# Antibody Fv designs against a Bacillota AsnC-family transcriptional regulator

Target, an AsnC-family transcriptional regulator from Bacillota: MDHIDKEIIKILEQNGRVSHEEIAKRLHLSRPAIHKRIENLEQEGIITGYKALIDWRKVTPCIRCLIFLKINGSYFAKIAEEIAGLDMDGVVVEECHRLAGEWCVLLKTRISSPEDTTKILDRVWKFDGIIETSTTFVIDTVL

Starting Fv, numbered sequentially along each chain: VH: QVQLVQSGAEVKKPGSSVKVSCKASGGTLGGHPISWVRQAPGQGLEWMGGIVALLGEINYAQKFQGRVTITADESSAYMELSSLRSEDTAVYYCATGRSNRAYNPLHYWGQGTLVTVSS VL: DIQMTQSPSTLSASVGDRVTITCRASQNIGKIVAWYQQKPGKAPNLLIYKAYLLVTGVPSRFSGSGSGTEFTLTISSLQPDDLATYYCQQFYELPTFGQGTKVEVK

In silico complex, binder last:
Amino acid sequence: MDHIDKEIIKILEQNGRVSHEEIAKRLHLSRPAIHKRIENLEQEGIITGYKALIDWRKVTPCIRCLIFLKINGSYFAKIAEEIAGLDMDGVVVEECHRLAGEWCVLLKTRISSPEDTTKILDRVWKFDGIIETSTTFVIDTVL
Amino acid sequence: QVQLVQSGAEVKKPGSSVKVSCKASGGTLGGHPISWVRQAPGQGLEWMGGIVALLGEINYAQKFQGRVTITADESSAYMELSSLRSEDTAVYYCATGRSNRAYNPLHYWGQGTLVTVSS
Amino acid sequence: DIQMTQSPSTLSASVGDRVTITCRASQNIGKIVAWYQQKPGKAPNLLIYKAYLLVTGVPSRFSGSGSGTEFTLTISSLQPDDLATYYCQQFYELPTFGQGTKVEVK
Repeated sequence: MDHIDKEIIKILEQNGRVSHEEIAKRLHLSRPAIHKRIENLEQEGIITGYKALIDWRKVTPCIRCLIFLKINGSYFAKIAEEIAGLDMDGVVVEECHRLAGEWCVLLKTRISSPEDTTKILDRVWKFDGIIETSTTFVIDTVL
Repeated sequence: QVQLVQSGAEVKKPGSSVKVSCKASGGTLGGHPISWVRQAPGQGLEWMGGIVALLGEINYAQKFQGRVTITADESSAYMELSSLRSEDTAVYYCATGRSNRAYNPLHYWGQGTLVTVSS
Repeated sequence: DIQMTQSPSTLSASVGDRVTITCRASQNIGKIVAWYQQKPGKAPNLLIYKAYLLVTGVPSRFSGSGSGTEFTLTISSLQPDDLATYYCQQFYELPTFGQGTKVEVK
């Protein structure tokens, strides 16, 4: 990956809908050259996909809930499968991260109401390998 | 390492109400779950109810539904038991777990509050 | 409500004995059980939760086992400090306690 590829990535990171023609203009390259580079970045898994950034509060009332899990580490793969298979009204798991330190897993969720956290917590406590949970809500997002 | 400090012992007449308070020694409960457990003299432990202020959730044991009211503010939790009878003579404990969850193992306990109901 | 039934109600044992207390749930609760120790005039202390997880600072002679409806608290070698009443508790749904097991000196 060269300097041109890094510049393409910076442009797309700011606006994933920018045309290849506009990128070519900015970088002083041909449109086919930009197309080929982007195609390669996608095929190599450097660009993993594109999606809309959504302000879900304008779509439907919701809040973000953060759930930290303390687990027996040997159970991580099973717990990750259980989380990937969750299907619950009023709860969407947006991200699941393995953490270093005291807390082992972070779930970033979008919920319809604070009471819906009971649904996911009750399910999580039934997983093998769960030792403890800690829950908090995002009340403001600064960046 | 939470310390829970409860209000002092009370003597009550049948038919009256009692309100027991529970305060975290650090000055704030911070939305932490609080359970209330009682123990009559020579008897076992009995879970009465609990509050998880962060989740907006209050739960009562069926036996106490309609007589117990559990509330909390930033620094304290409260349990009020109405229509007192002699059978309500007990030590009343507040207790908490580590999880922001309605039903927890109870890691930390208050010192207990003796409530005596006598005519 | 889920009923928790302990046995025995009273247990007489000598220092050094292996002590076993059992708790039966009225329905399958997985491993969602806790064990408490209570000495006279004091609040209970949590010993074990999730059937087998030992609380930090609890002596290793205490252990727990079981799943489903049958649960066991074991003291591998009874010490004088272990003379107390022991309670199981489910936290699968609205919590309930067993009736207690008093451990006495034989």

All structures and effects described here come from a predictive model rather than measurement, and real binding may differ.

## The heavy CDR-H3 loop

The first step was heavy N100D in CDR-H3. The asparagine had no contacts to assign, since the model could not place the starting Fv reliably. The variant was far more likely to bind, by the model, and became the reference. Heavy D100 lay along a target strand, pairing backbone to backbone with T133, hydrogen bonding to T133 and T135, and resting on S134 and T135. A carboxylate accepts hydrogen bonds well, which probably suited this hydroxyl-rich stretch.

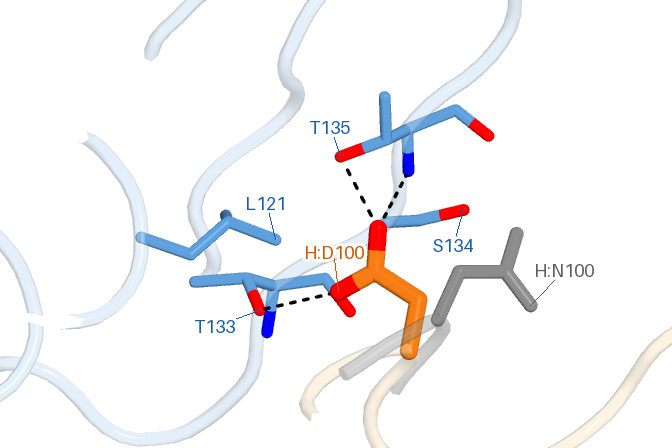
Heavy N100D near target L121, T133, S134 and T135, with the old side chain gray, the new one orange and target residues blue. The close-ups each come from a single predicted structure, whose polar contacts are dashed; some don't hold up in repeat predictions, and the text doesn't count them.

Heavy S99P changed the neighboring serine, which sat against target T133 and hydrogen bonded to its backbone. The edit was predicted to be very harmful, leaving no dependable binding position. Proline has no hydroxyl and restricts the backbone, and either property could have kept the loop from meeting the strand.

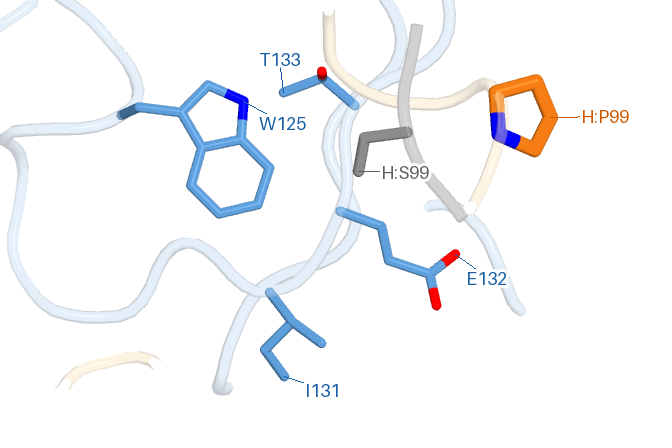
Heavy S99P, overlaid on the earlier design's pose, with target W125, I131, E132 and T133.

Next came heavy R101K with light K50L, in CDR-L2. Both old residues touched target W125, and the arginine also formed a salt bridge with target D122. This design was expected to be a weaker binder. Heavy K101 kept only the tryptophan contact, light L50 lay against target I131, and light I32 and F91 lost touch with target K126 and W125, respectively. The fit around the end of the target helix had apparently loosened, though either edit could have been responsible.

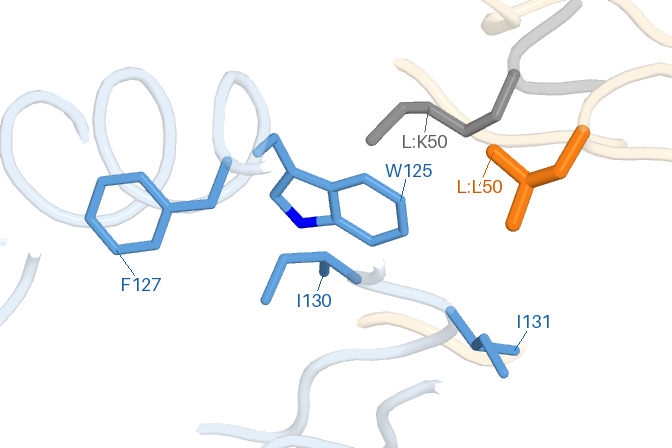
Light K50L beside target W125, F127, I130 and I131.

## Heavy CDR-H2 and the loops along the target strand

Heavy L55F/E57Q altered CDR-H2, where the leucine touched target T117 and F137 and the glutamate hydrogen bonded to target T118. The pair was predicted to boost binding and was carried into the reference. Heavy F55 kept the leucine's partners and also reached target L121 and T135, while heavy Q57 preserved the bond to T118. The ring plausibly filled more of the space between helix and strand, and glutamine removed a negative charge near an acidic helix. Their contributions were not separated.

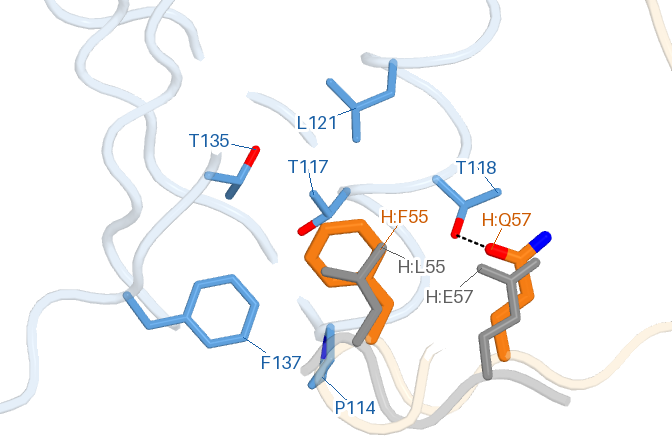
Heavy L55F/E57Q with target P114, T117, T118, L121, T135 and F137.

The following step combined heavy S99G and light Y52R. In this reference the serine touched target W125 and bonded to the T133 backbone, while the CDR-L2 tyrosine only grazed target N72. Predicted binding became much weaker. Heavy G99 made a backbone hydrogen bond to target E132, and light R52 found no lasting partner. Heavy D100 lost its backbone pairing with target T133, and light K50 its bond to the target I130 backbone. The serine may have been holding the loop in register.

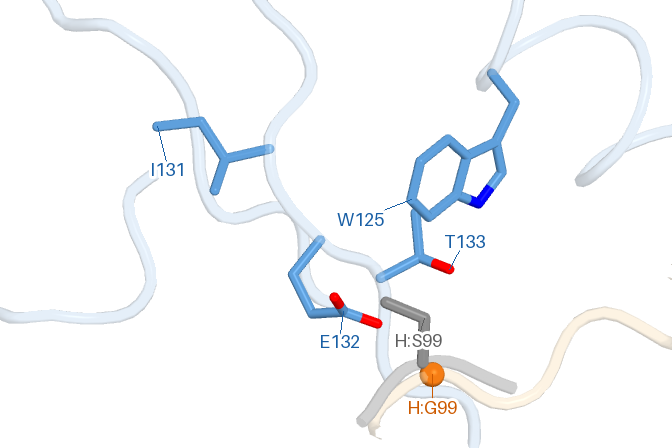
Heavy S99G alongside target W125, I131, E132 and T133.

Heavy D100N with light L53V replaced the aspartate bonded to target T133 and T135 and a CDR-L2 leucine resting on target I131. By the model, the result was less likely to bind. Light V53 still reached target I131, but heavy N100 held only target T135, and the heavy S99 bond moved from the backbone of target T133 to its side chain. As in the first step, an amide seemed a poor substitute for the carboxylate.

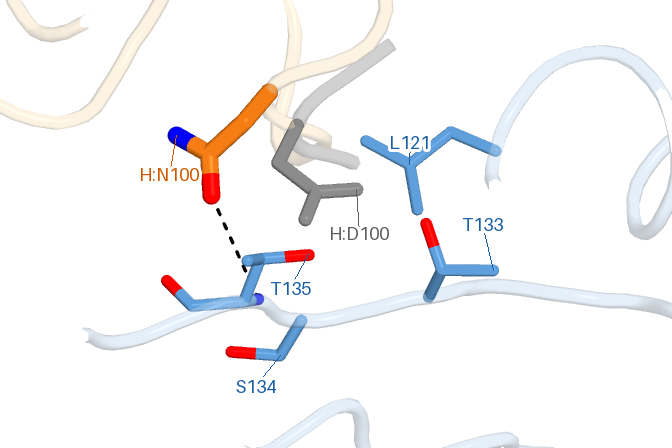
Heavy D100N next to target L121, T133, S134 and T135.

Heavy F55V/G56M returned to CDR-H2. The phenylalanine touched target T117, L121, T135 and F137, and the glycine brushed target E115. The edits were predicted to be harmless but no help, so the reference stayed. Heavy V55 touched only target P114 and F137, and heavy M56 made no consistent contact. The contacts did not explain why losing the ring cost so little, which cautioned against crediting it alone for the earlier gain.

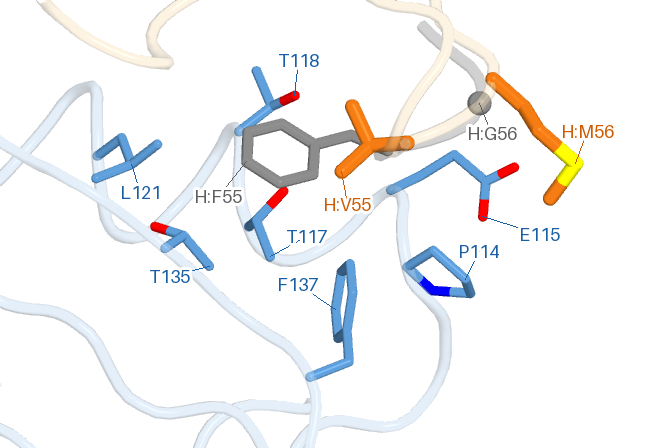
Heavy F55V/G56M with target P114, E115, T117, T118, L121, T135 and F137.

## CDR-H3 between the target helix and strand

Heavy S99R/R101M exchanged the serine contacting target W125 and T133, along with the arginine that lay on target L121 and W125 and paired with D122. This variant was expected to be a far weaker binder. Heavy R99 and M101 only skimmed target T133 and L121, respectively. Light Y49 gained a bond to the target I131 backbone, but the heavy D100 backbone pairing disappeared, as did the hold of light I32 and K50 on target K126 and I130. Arginine was probably too long for the serine's place, and methionine offered target D122 no polar partner.

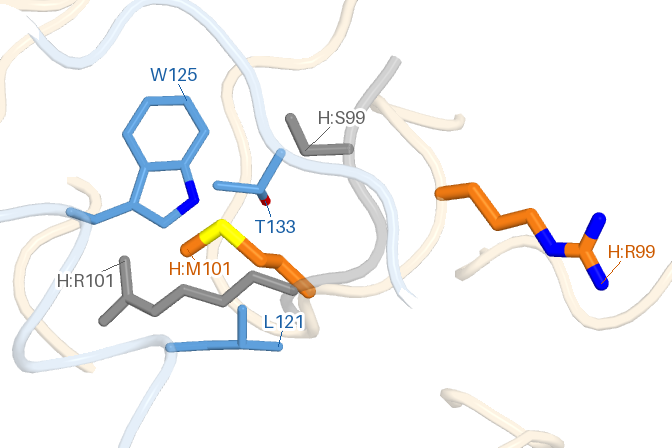
Heavy S99R/R101M with target L121, W125 and T133, the old binder overlaid on the new pose.

Heavy R101A was then paired with light I32D in CDR-L1. The arginine contacted target L121, D122 and W125, and the isoleucine leaned on target K126. The combination was predicted to diminish binding sharply, and the model settled on no clear complex. Alanine presumably left the helix face uncovered, and any attraction between aspartate and target K126 did not make up for the changes.

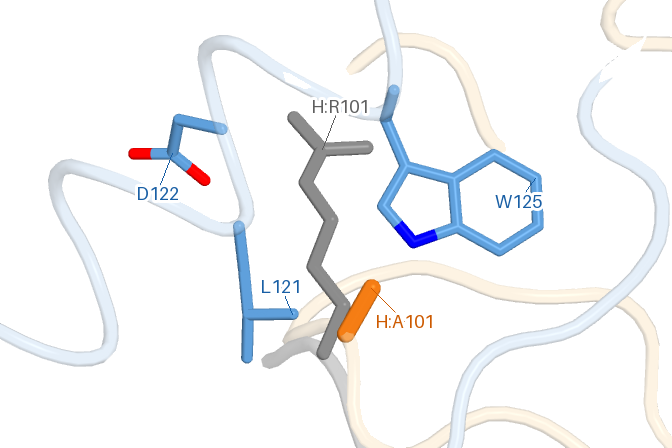
Heavy R101A near target L121, D122 and W125.

Heavy D100G/R101Y changed both the aspartate on the target strand and the arginine on the target helix. The design was predicted to bind more weakly. Heavy Y101 covered target L121, D122 and W125 and hydrogen bonded to D122, while light Y92 gained a backbone bond to target K126. Heavy G100, however, only grazed target L121 and T133, and heavy S99 touched T133 without its backbone bond. With the helix still covered, the lost strand bonds were the likelier cause.

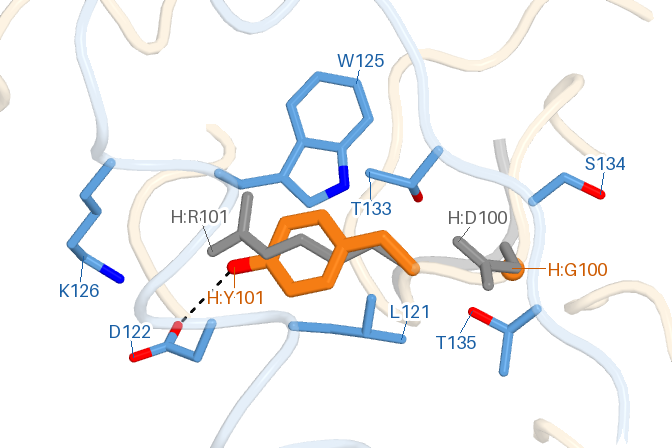
Heavy D100G/R101Y with target L121, D122, W125, K126, T133, S134 and T135.

Heavy R101K was also tested alone, replacing the arginine that met target L121, D122 and W125. Expected binding was about unchanged, and the reference was kept. Lysine retained the salt bridge and tryptophan contact but not target L121. Heavy D100 let go of target T133, while light Y49 gained contacts with target W125 and the I131 backbone, perhaps in compensation. This pointed to light K50L as the more damaging partner earlier, although the reference had since changed.

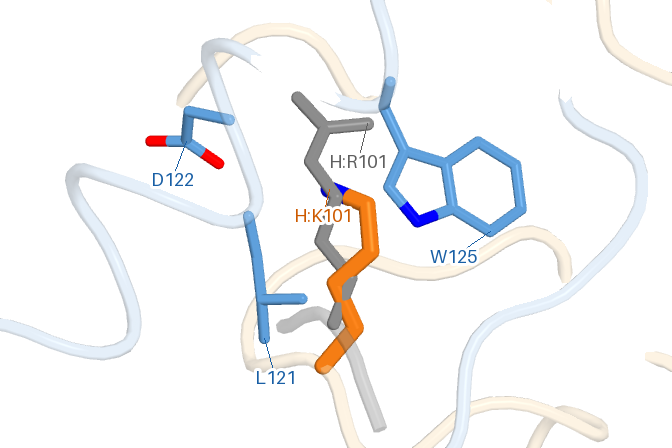
Heavy R101K beside target L121, D122 and W125.

Heavy S99Y/D100H put rings in place of the serine and aspartate that bonded to target T133 and, for the aspartate, T135. The model rated this design much less likely to bind. Heavy Y99 touched target W125 and bonded to E132, as light Y49 now also did, but heavy H100 made only glancing contacts. Heavy R98 came off target E132, and heavy F55 shifted from target L121 and T135 toward P114. The larger side chains probably pushed the loop away from the strand.

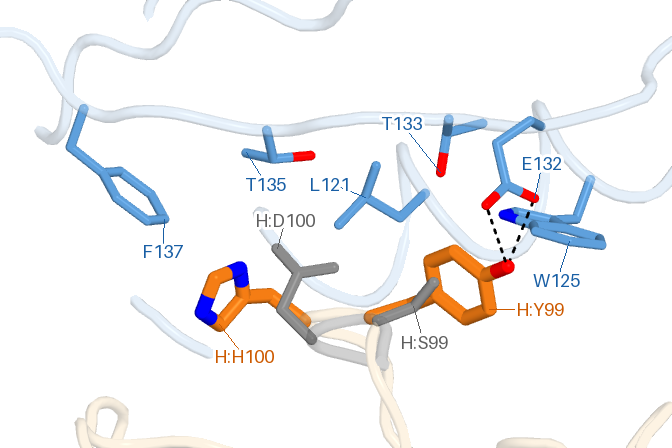
Heavy S99Y/D100H with target L121, W125, E132, T133, T135 and F137, the old binder overlaid on the new pose.

## The heavy loops and light CDR-L2 across the site

Heavy Q57G/D100N removed the glutamine bonded to target T118 and the aspartate bonded to target T133 and T135. Together they were predicted to be strongly harmful, and the Fv could no longer be placed with any certainty. The drop exceeded that of heavy D100N with light L53V, suggesting that the glutamine provided useful support on the helix.

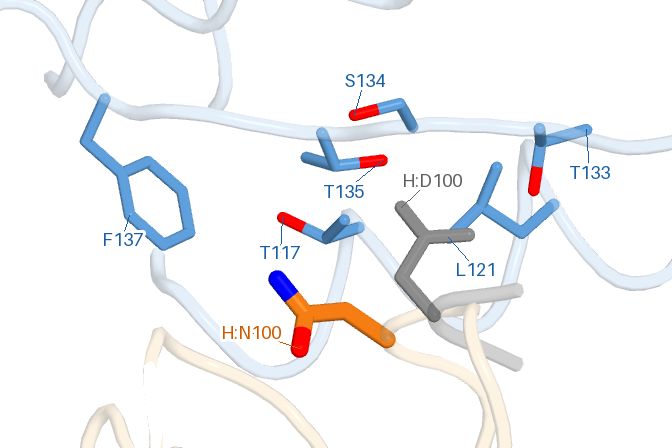
Heavy D100N with target T117, L121, T133, S134, T135 and F137.

In heavy L54V/S99Y, the outgoing CDR-H2 leucine touched target F137, and the serine met target W125 and the T133 backbone. A much weaker binder was expected, with no reliable arrangement from which to read contacts. Crowding by tyrosine would fit the other replacements of this serine, though the shorter valine may have contributed.

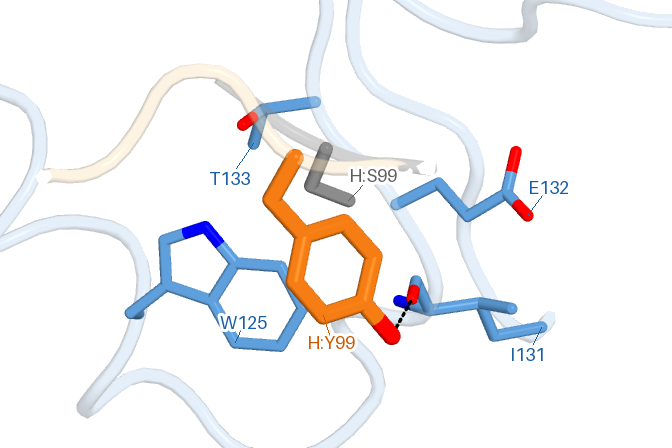
Heavy S99Y near target W125, I131, E132 and T133.

Heavy R101Y with light L53V replaced the arginine on target L121, D122 and W125 and the leucine on target I131. This design was predicted to bind more tightly and became the reference. Heavy Y101 lay across the same helix residues, with a hydrogen bond to target D122 replacing the salt bridge. Light V53 had no stable contact, but heavy P105 reached target W125, and light Y49 and Y92 gained hydrogen bonds to the target I131 backbone and to K126, respectively. Tyrosine likely suited this partly hydrophobic, partly acidic patch now that heavy D100 was retained, although neither edit was tested alone.

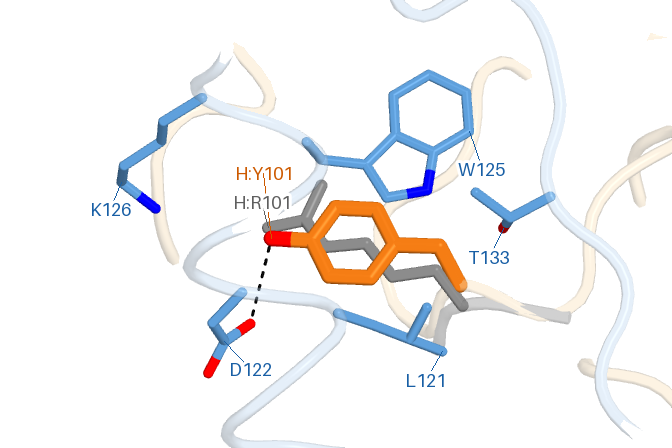
Heavy R101Y with target L121, D122, W125, K126 and T133.

Heavy D100K with light Y52H changed the aspartate bonded to target T133 and T135 and a tyrosine that lightly brushed target N72, Y75 and G129. Binding was predicted to fall steeply. Heavy K100 held only target T135, and light H52 had no persistent contact. Heavy P105 left target W125, and light Y49 and K50 lost their bonds to the target I131 and I130 backbones. A long, positive side chain probably could not reproduce the aspartate's compact hydrogen bonding.

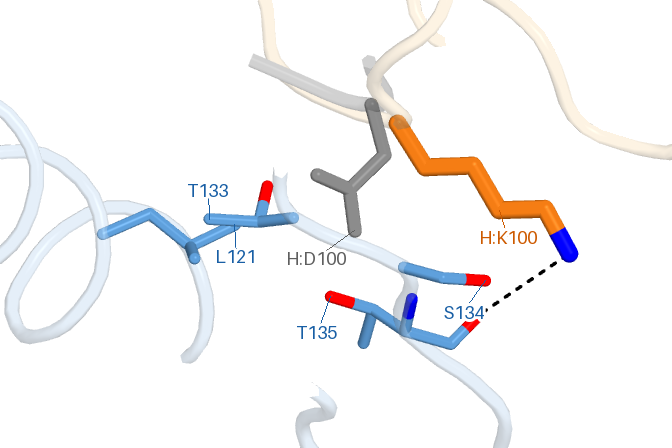
Heavy D100K alongside target L121, T133, S134 and T135.

Heavy L54Y/Y101K replaced the leucine on target F137 and the tyrosine spanning target L121, D122 and W125. The pair was predicted to diminish binding and was not kept. Heavy Y54 added hydrogen bonds to target T136 and the F137 backbone, while heavy K101 and light K31 formed salt bridges with target D122 and D128, respectively. Yet heavy K101 missed target L121, heavy P105 lost target W125, and light Y92 lost its bond to target K126. The new polar contacts apparently did not offset poorer coverage of the helix.

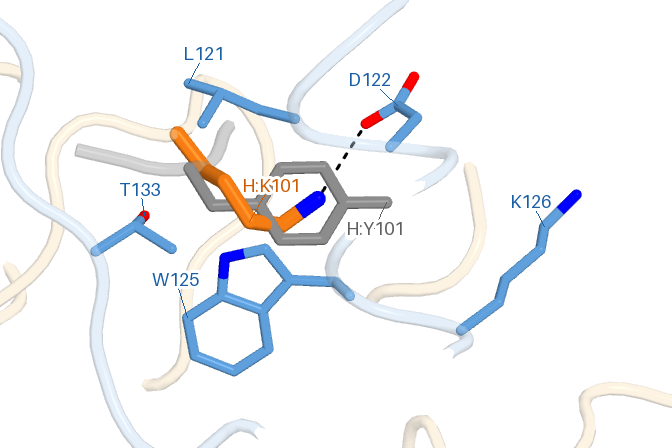
Heavy Y101K with target L121, D122, W125, K126 and T133.

## The assembled interface

The best design carried heavy L55F/E57Q/N100D/R101Y and light L53V. It had a well-defined modelled interface and was predicted to bind far more tightly than the start.

Final Fv: VH: QVQLVQSGAEVKKPGSSVKVSCKASGGTLGGHPISWVRQAPGQGLEWMGGIVALFGQINYAQKFQGRVTITADESSAYMELSSLRSEDTAVYYCATGRSDYAYNPLHYWGQGTLVTVSS VL: DIQMTQSPSTLSASVGDRVTITCRASQNIGKIVAWYQQKPGKAPNLLIYKAYVLVTGVPSRFSGSGSGTEFTLTISSLQPDDLATYYCQQFYELPTFGQGTKVEVK

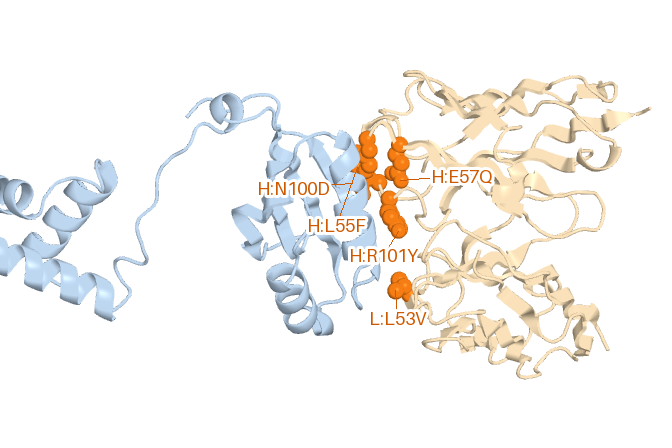
The whole final complex, with the target pale blue, the binder pale orange and side chains that differ from the start as orange spheres.

The predictions favored a small hydroxyl side chain at heavy 99 and aspartate at heavy 100, bonding to the target strand at T133 and T135. Beside them, heavy R98 paired with target E132 despite lying near the like-charged target K70. Heavy 101 needed a large side chain with a polar tip for target D122. Tyrosine, which also covered target L121 and W125, featured in the best design, while arginine and lysine were comparable to each other.

Around this core, the model favored hydrophobic residues at heavy 54 and 55 against target F137, with some freedom in size at 55, and a hydrogen-bonding residue at heavy 57 for target T118. Light I32, Y49, K50, F91 and Y92 held the target from W125 to I131.

The changes to avoid, by these predictions, were proline, glycine or bulk at heavy 99, any tested replacement of heavy D100, and alanine or methionine at heavy 101. Most of that evidence came from paired edits, so the firmest lessons were to keep heavy D100 and to keep proline out of heavy 99.